Editing a minibinder against Allophycocyanin-B

The target is bacterial Allophycocyanin-B: MSIIIKSIVNADREARYLNAGELRAIQEFYENGVSRLNFAVTLTENEKTIVEKASLKFWERCPNTPSNSGNRMYRNSCLRDQSWYIRLITYALVVGDVEPLAEIGTIGVKEMYDSLEIPLPNLVEAIRCLKEVSLDLFTLEDAAEVAPYFDYLIQSLMP

The starting design is a 64-residue minibinder: QGAYNPSFPIHKIVNAYRYEGLSKEEARKRASEVADEMYKDESPKIRRRAKKVFLRSFEQILNQ

The two are predicted to dock like this:
């Protein structure tokens, strides 16, 4: 739930208007929204390069993972899922909240990977590689604002 | 590896129900067909297990 909706819900519970502190926080959220949109555009425009570099880094770290076994189906499924995680991160940046990641990105994932006998720690490492390559596109200051969205996914999928 | 994430195809079907006029009955049929296609190259045991997880997750999202 965004800071905007949370502020409105709290004010309505007390039958009051938004106060000056709440309006200032919402103003900052909007001002930071331009930056978050720019971050989303950067990830979108570089998605192919990010996935290419991240998958190479992932396979170097986890050479025995099924997506590096010579099985084309596992390779293509891995690359497709990495592209999908980047797209989810851009949704969360646009909203300014992890809710798209929680709602769309995690339901049934751990249970499905277990069912397919695909190691969940390898998925987590693939997302870490995705984070590293993605953050290299940003200054240190901007990367600090993008990293929490990747960290949410990593934490949510860890055993 | 991030292979075979079910959440994206599930939401695509649920959105077809919610916003594009697909009936609930047709959404369930499509979910079964999508699961069959997604896991068709797995062993019969893994295919059945994955389909159960897919359809259970689908019903969870459908009924939100």
């Amino acid at each position: 739930m965004s800071i905007i909706i949370k502020s409105i819900v709290n004010a309505d519970r007390e039958a009051r208007y938004l106060n000056a502190g709440e309006l200032r926080a919402i103003q900052e959220f909007y001002e930071n929204g331009v930056s978050r949109l720019n971050f989303a555009v950067t990830l979108t425009e570089n998605e192919k390069t990010i996935v290419e570099k991240a998958s190479l880094k992932f396979w170097e770290r986890c050479p025995n993972t099924p997506s590096n076994s010579g099985n084309r189906m596992y390779r293509n499924s891995c690359l497709r899922d990495q592209s999908w995680y980047i797209r989810l991160i851009t949704y969360a940046l646009v909203v300014g909240d992890v809710e798209p990641l929680a709602e769309i990105g995690t339901i049934g994932v751990k249970e499905m990977y277990d069912s397919l006998e695909i190691p969940l720690p390898n998925l987590v490492e693939a997302i870490r590689c995705l984070k590293e390559v993605s953050l290299d596109l940003f200054t240190l200051e901007d990367a600090a604002e993008v990293a929490p969205y990747f960290d949410y996914l990593i934490q949510s999928l860890m055993p | 590896q991030g292979a075979y994430n079910p959440s994206f195809p599930i939401h695509k079907i649920v959105n077809a129900y919610r916003y594009e006029g697909l009936s609930k009955e047709e959404a369930r049929k499509r979910a079964s067909e999508v699961a069959d296609e997604m896991y068709k190259d797995e062993s019969p045991k893994i295919r059945r297990r994955a389909k159960k997880v897919f359809l259970r997750s689908f019903e969870q999202i459908l009924n939100q």

All structures and outcomes here are computed predictions, and none has been confirmed by experiment.

What happens with glutamate in place of the binder's Asn5 and valine in place of Phe8? In the first helix, Asn5 hydrogen-bonds to target Asp81 and Tyr85, while Phe8 lies against target Trp84 and Arg87.

Result: The mutant ranks worse than the starting design, which remains the incumbent, or best design so far. It cannot be placed reliably on the target, so contacts offer no explanation.

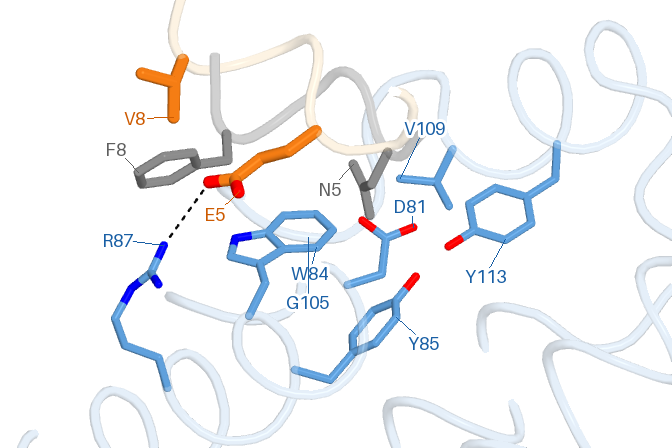
Glutamate for Asn5 and valine for Phe8 near target Asp81, Trp84 and Arg87, with old side chains gray, new ones orange and target residues blue. Only one of the repeated predictions is pictured each time, with dashes for its possible hydrogen bonds; the description keeps to bonds found in a majority of the models.

How does a single edit fare, glutamate in place of Phe8, removing the ring beside target Trp84 and Arg87?

Result: Predicted binding is essentially unchanged, and the incumbent stays. Glu8 still meets Trp84 and forms a salt bridge with Arg87, which may compensate for the lost ring.

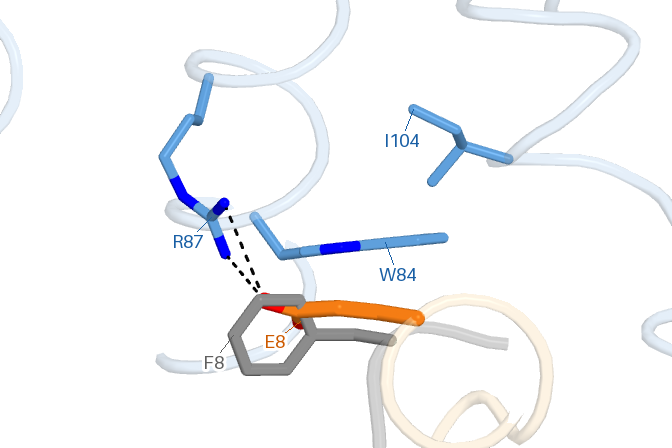
Glutamate in place of Phe8, beside target Trp84, Arg87 and Ile104.

What about serine in place of Gly2, glutamate in place of Asn5 and leucine in place of Phe8? Gly2, in the opening loop, grazes target Ser77, and the other two both contact target Trp84.

Result: This mutant underperforms in silico and is dropped. Its pose is uncertain, and no single edit can be blamed.

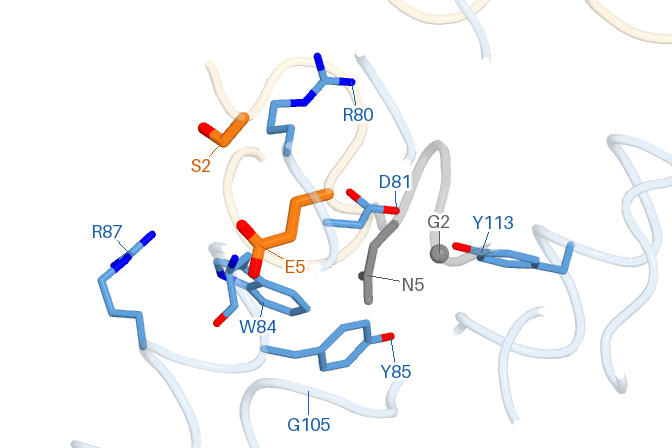
Glutamate for Asn5 and serine for Gly2, overlaid on the earlier pose near target Arg80, Asp81 and Trp84.

What follows from histidine in place of Tyr4 and tryptophan in place of Arg56? Tyr4 nestles among target Tyr74, Ser77, Leu116 and Ile118, while Arg56, in the third helix, pairs with target Glu111.

Result: The ranking holds about level, so neither edit is kept. His4 retains only Leu116 and Ile118, and Trp56 just brushes target Gly108. The lost salt bridge appears dispensable.

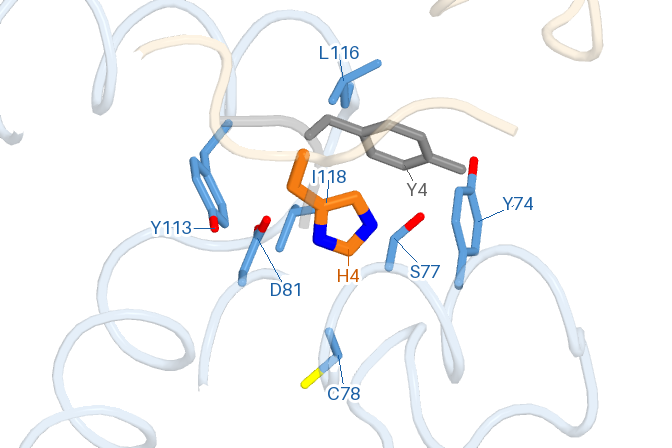
Histidine in place of Tyr4, among target Tyr74, Ser77, Leu116 and Ile118.

How does the binder respond to lysine in place of both Gly2 and Arg49? Gly2 lightly touches target Ser77. Arg49, in the third helix, hydrogen-bonds to the backbone of target Ser115 and pairs with target Glu117.

Result: The mutant ranks better and becomes the incumbent. The Lys2 backbone hydrogen-bonds to Ser77, while Lys49 rests against Ser115 without arginine's polar links. Binder Tyr4 gains a hydrogen bond to the backbone of target Tyr74. Firmer anchoring of the binder's N-terminus may be the reason, though the edits are not tested separately.

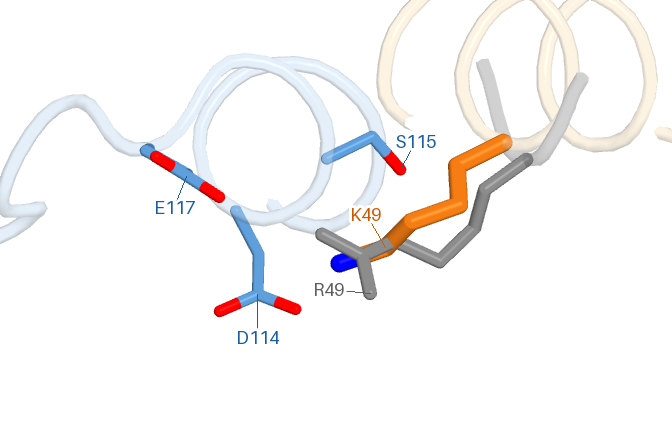
Lysine in place of Arg49, near target Asp114, Ser115 and Glu117.

What comes of glutamate in place of Tyr4 and lysine in place of Pro6? Tyr4 now fills a pocket that includes target Tyr74, Cys78, Asp81 and Leu116, and Pro6 touches target Met112.

Result: Predicted binding is sharply reduced, and the edits are discarded. No dependable pose emerges, but putting charges against largely nonpolar surfaces is plausibly costly, since they must shed water to fit.

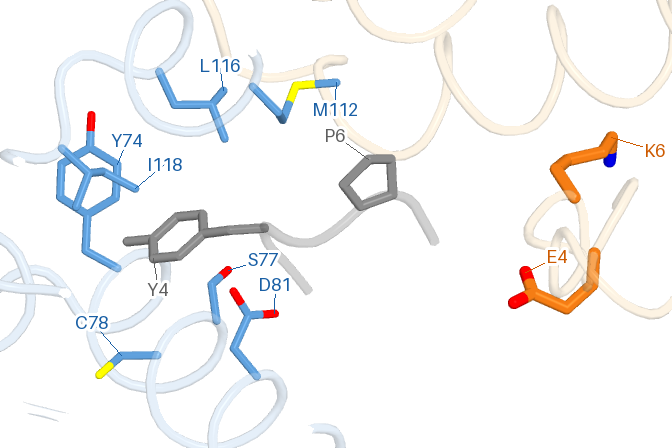
Glutamate for Tyr4 and lysine for Pro6, overlaid on the earlier pose near target Tyr74, Asp81 and Met112.

What happens with glutamate in place of Asn5, phenylalanine in place of Pro6 and leucine in place of Met38? Asn5 contacts target Asp81, Trp84 and Tyr85, Pro6 meets target Met112, and Met38, in the second helix, has no lasting target contact.

Result: The mutant ranks far better, and all three edits carry forward. The pose shifts, with Phe6 covering target Gly108, Val109 and Met112. Binder Tyr4 leaves target Tyr74, and the Lys2 backbone bonds to target Asp81 and Tyr113. Neither Glu5 nor Leu38 steadily engages the target, so the ring on a hydrophobic patch is an appealing explanation, although the credit belongs to the combination.

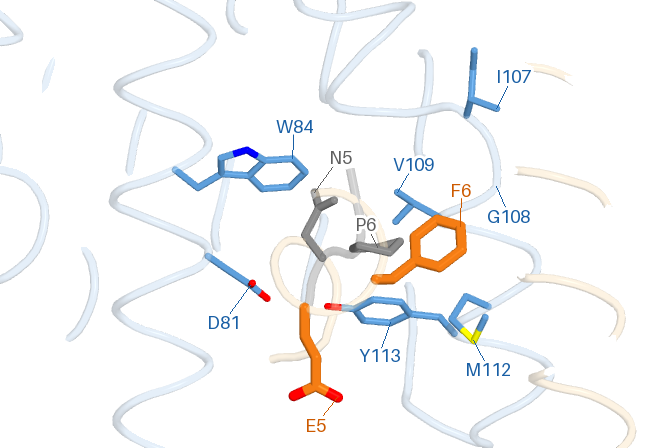
Phenylalanine for Pro6 and glutamate for Asn5, near target Asp81, Trp84, Val109 and Met112.

What does serine in place of Pro9 do? This first-helix residue has no regular partner on the target.

Result: It outperforms the incumbent in silico and is kept. Ser9 makes no steady contact either, but binder Gln1 reaches target Tyr74, and Lys2 regains its bond to target Ser77 while leaving Tyr113, Leu116 and Ile118. Proline lacks the backbone hydrogen that helices use for bonding, so replacing it may let this helix settle.

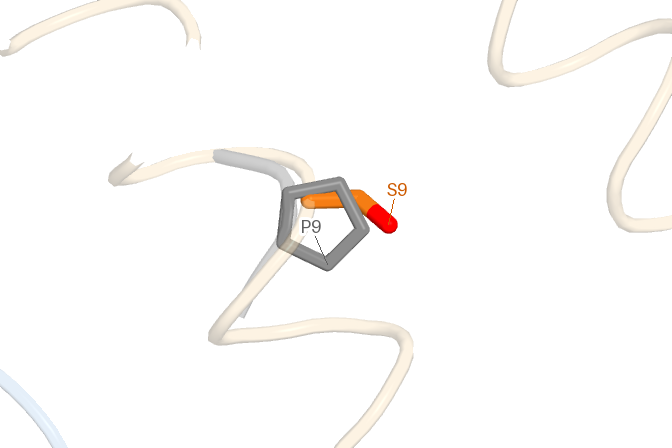
Serine in place of Pro9, with no target residue close enough to draw.

How does phenylalanine in place of Tyr39 fare? The tyrosine, in the second helix, leans on target Leu116.

Result: The mutant ranks worse, so tyrosine stays. Phe39 touches both Leu116 and target Met112, but binder Phe6 loses target Val109 and Ala50 loses Leu116. The missing hydroxyl may help position the binder, though it has no evident target partner.

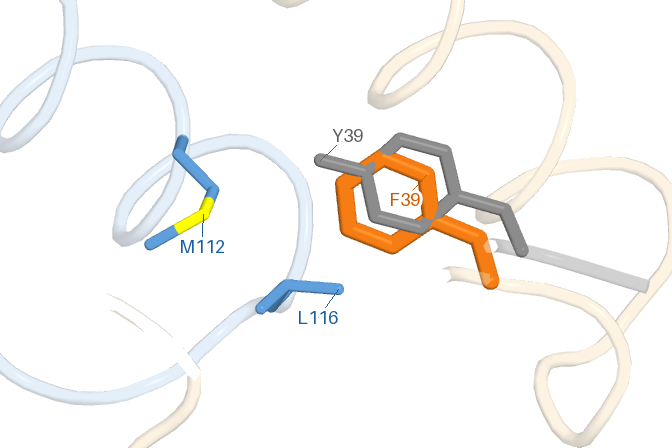
Phenylalanine in place of Tyr39, beside target Met112 and Leu116.

What about valine in place of Tyr4 and alanine in place of Val53? Tyr4 now lies against target Trp84, its backbone bonded to target Asp81. Val53, in the third helix, contacts target Glu111 and Met112.

Result: Predicted binding is greatly reduced, and the incumbent stands. Val4 keeps the tyrosine's partners and adds target Arg80, but Ala53 no longer reaches Met112. Both side chains shrink, so thinner packing at either site could be responsible.

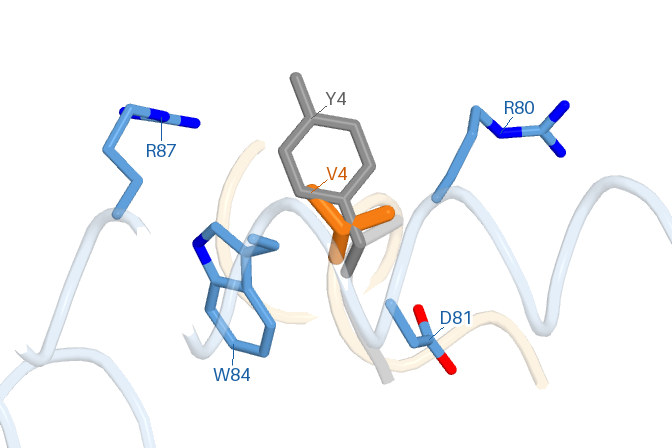
Valine in place of Tyr4, near target Arg80, Asp81 and Trp84.

What is the effect of glutamate in place of Arg56, which by now only skims target Glu111?

Result: The mutant ranks about the same and is not adopted. Glu56 has no persistent target contact. Tolerance of a reversed charge suggests that this position contributes little.

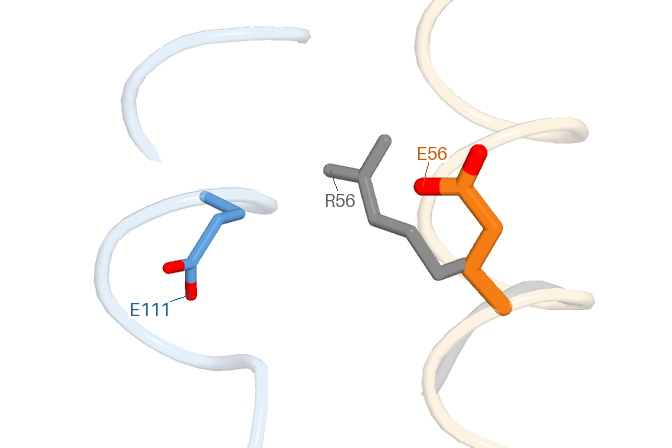
Glutamate in place of Arg56, near target Glu111.

And tyrosine in place of Lys2? The lysine's backbone hydrogen-bonds to target Ser77 and Asp81.

Result: There is no clear change in predicted binding, and lysine remains. Tyr2 keeps the Ser77 bond, loses the one to Asp81 and touches target Ile118, perhaps an even trade.

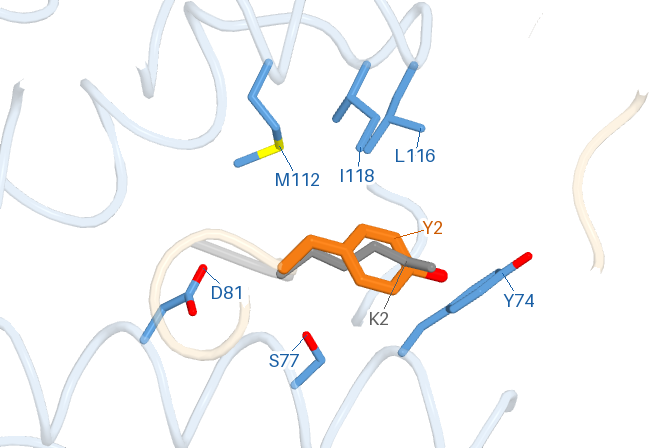
Tyrosine in place of Lys2, near target Ser77, Asp81 and Ile118.

What happens with tryptophan in place of Tyr39, isoleucine in place of Glu42 and asparagine in place of Ile46? Spanning the second helix, a loop and the third helix, these residues converge on target Leu116.

Result: The mutant underperforms by a wide margin in silico and is set aside. Trp39 and Ile42 still contact Leu116, but Asn46 only grazes it and its neighbors. A polar residue in this hydrophobic cluster is a plausible cause, as is tryptophan's bulk.

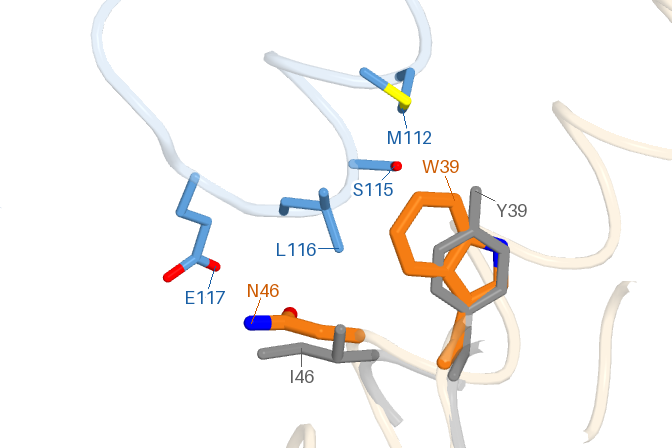
Asparagine for Ile46 and tryptophan for Tyr39, around target Met112, Ser115 and Leu116.

How do isoleucine in place of Glu5 and tyrosine in place of Phe6 fare? Glu5 now forms a salt bridge with target Arg80, close to the like-charged Asp81, and Phe6 covers target Gly108, Val109 and Met112.

Result: Predicted binding is reduced, so both edits are dropped. Tyr6 keeps the ring's contacts and hydrogen-bonds to the backbone of target Ile107, while Ile5 scarcely reaches Arg80. Losing the salt bridge or burying a hydroxyl may outweigh the new bond.

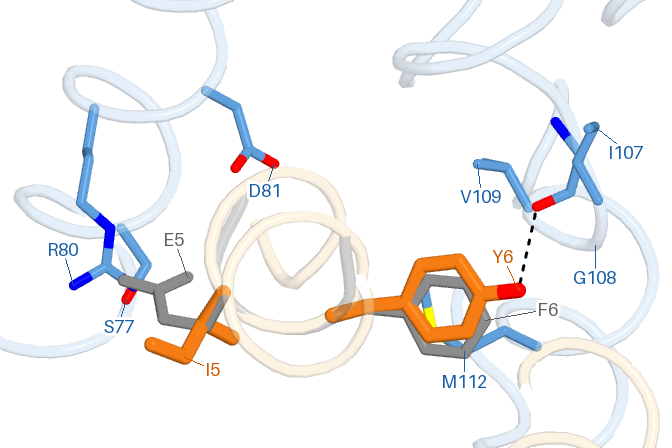
Tyrosine for Phe6 and isoleucine for Glu5, near target Arg80, Ile107 and Met112.

What follows from alanine in place of Phe6 and arginine in place of Ser57? Phe6 spans target Gly108, Val109 and Met112, while Ser57, in the third helix, brushes Gly108.

Result: The mutant ranks far worse, leaving the incumbent in place. Ala6 retains only Met112, Arg57 makes glancing contacts, and binder Ser7 and His11 lose their hold on target Ile104. Removing the ring probably leaves a gap, though the arginine may also interfere.

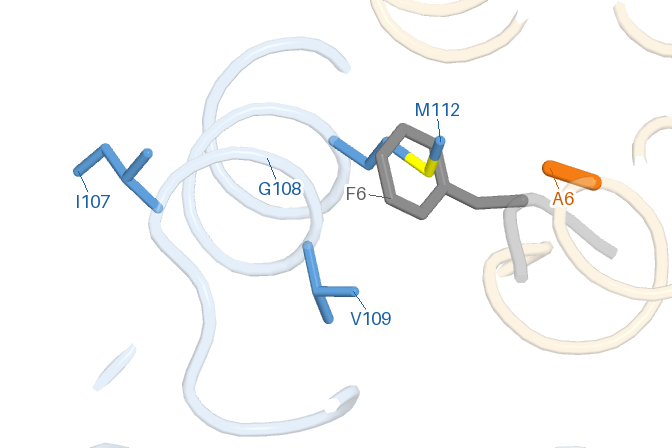
Alanine in place of Phe6, near target Gly108, Val109 and Met112.

What if arginine in place of Ser57 comes instead with aspartate in place of Glu42? Ser57 sits at the edge of target Gly108, and Glu42 rests on target Leu116.

Result: Predicted binding falls steeply, and neither edit survives. Arg57 forms a salt bridge with target Glu103 and lies against Ile107, but binder Gln60 and Ile61 lose that isoleucine. The shorter Asp42 hardly reaches Leu116. Both mutants carrying Arg57 fare poorly, which suggests crowding, although neither isolates it.

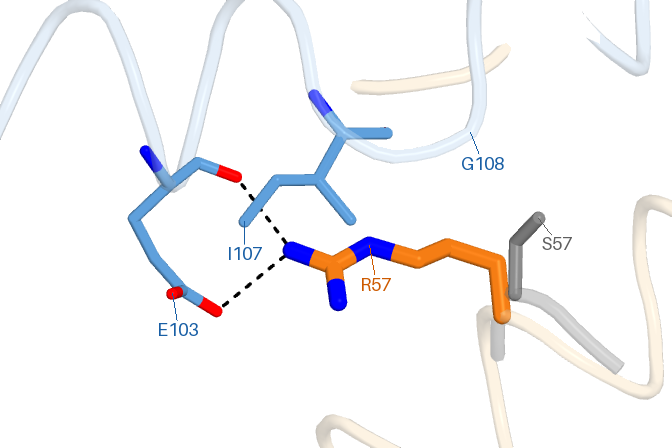
Arginine in place of Ser57, near target Glu103, Ile107 and Gly108.

What comes of histidine in place of Tyr4, arginine in place of His11 and proline in place of Glu42? The old residues touch target Trp84, Ile104 and Leu116, respectively.

Result: This mutant ranks far below the incumbent and is rejected. In the first helix, His4 and Arg11 keep their predecessors' partners, but Pro42 leaves Leu116, and binder Lys2 and Glu5 lose their links to target Ser77 and Arg80. Proline may distort the loop, though its share of the loss is unknown.

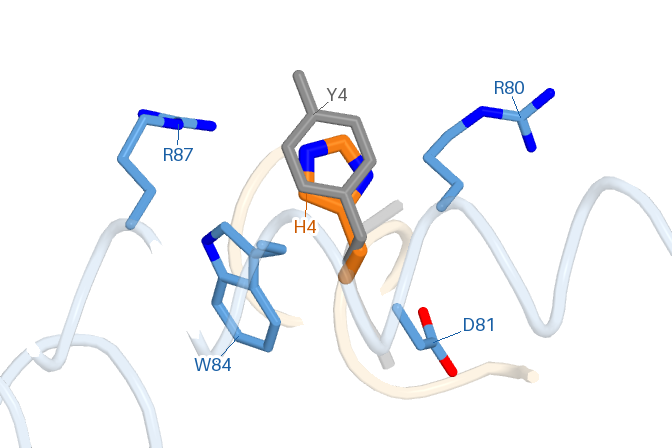
Histidine in place of Tyr4, near target Arg80, Asp81 and Trp84.

The best design overall is the mutant that introduces Ser9, which also carries Lys2, Glu5, Phe6, Leu38 and Lys49. It ranks far better than the start, and its interface is predicted with confidence.

Its sequence is: QKAYEFSFSIHKIVNAYRYEGLSKEEARKRASEVADELYKDESPKIRRKAKKVFLRSFEQILNQ

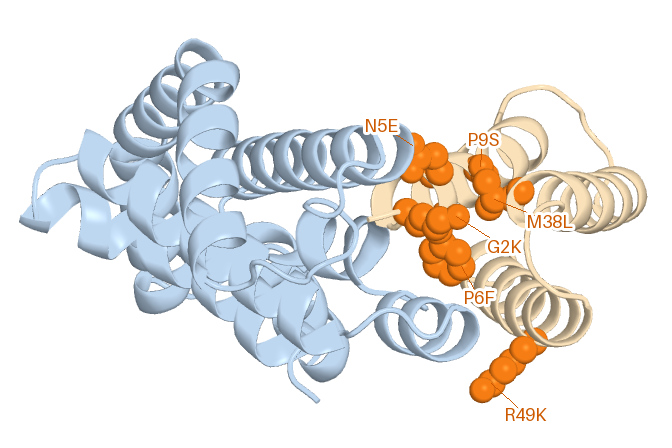
The final complex, with the target pale blue, the binder pale orange and side chains that differ from the start as orange spheres.

The predictions favor a binder that covers the target's hydrophobic surface from Ile104 to Leu116. The best design puts phenylalanine at position 6 against target Gly108, Val109 and Met112, with Val53 also on Met112 and Gln60 and Ile61 on target Ile107. Around target Leu116 it keeps Tyr39, preferred over phenylalanine, along with the long Glu42 side chain and nonpolar Ile46 and Ala50.

They also favor an N-terminus whose backbone bonds to target Ser77 and Asp81, with Tyr4 against target Trp84, Glu5 paired with target Arg80, and serine over proline at position 9. Binder positions 2, 8 and 56 each tolerate some change. The things to avoid, inferred from combined edits, are charges at positions 4 and 6, smaller side chains at 4, 6 and 53, disruption of the cluster around target Leu116, and arginine at 57, even when it adds a salt bridge.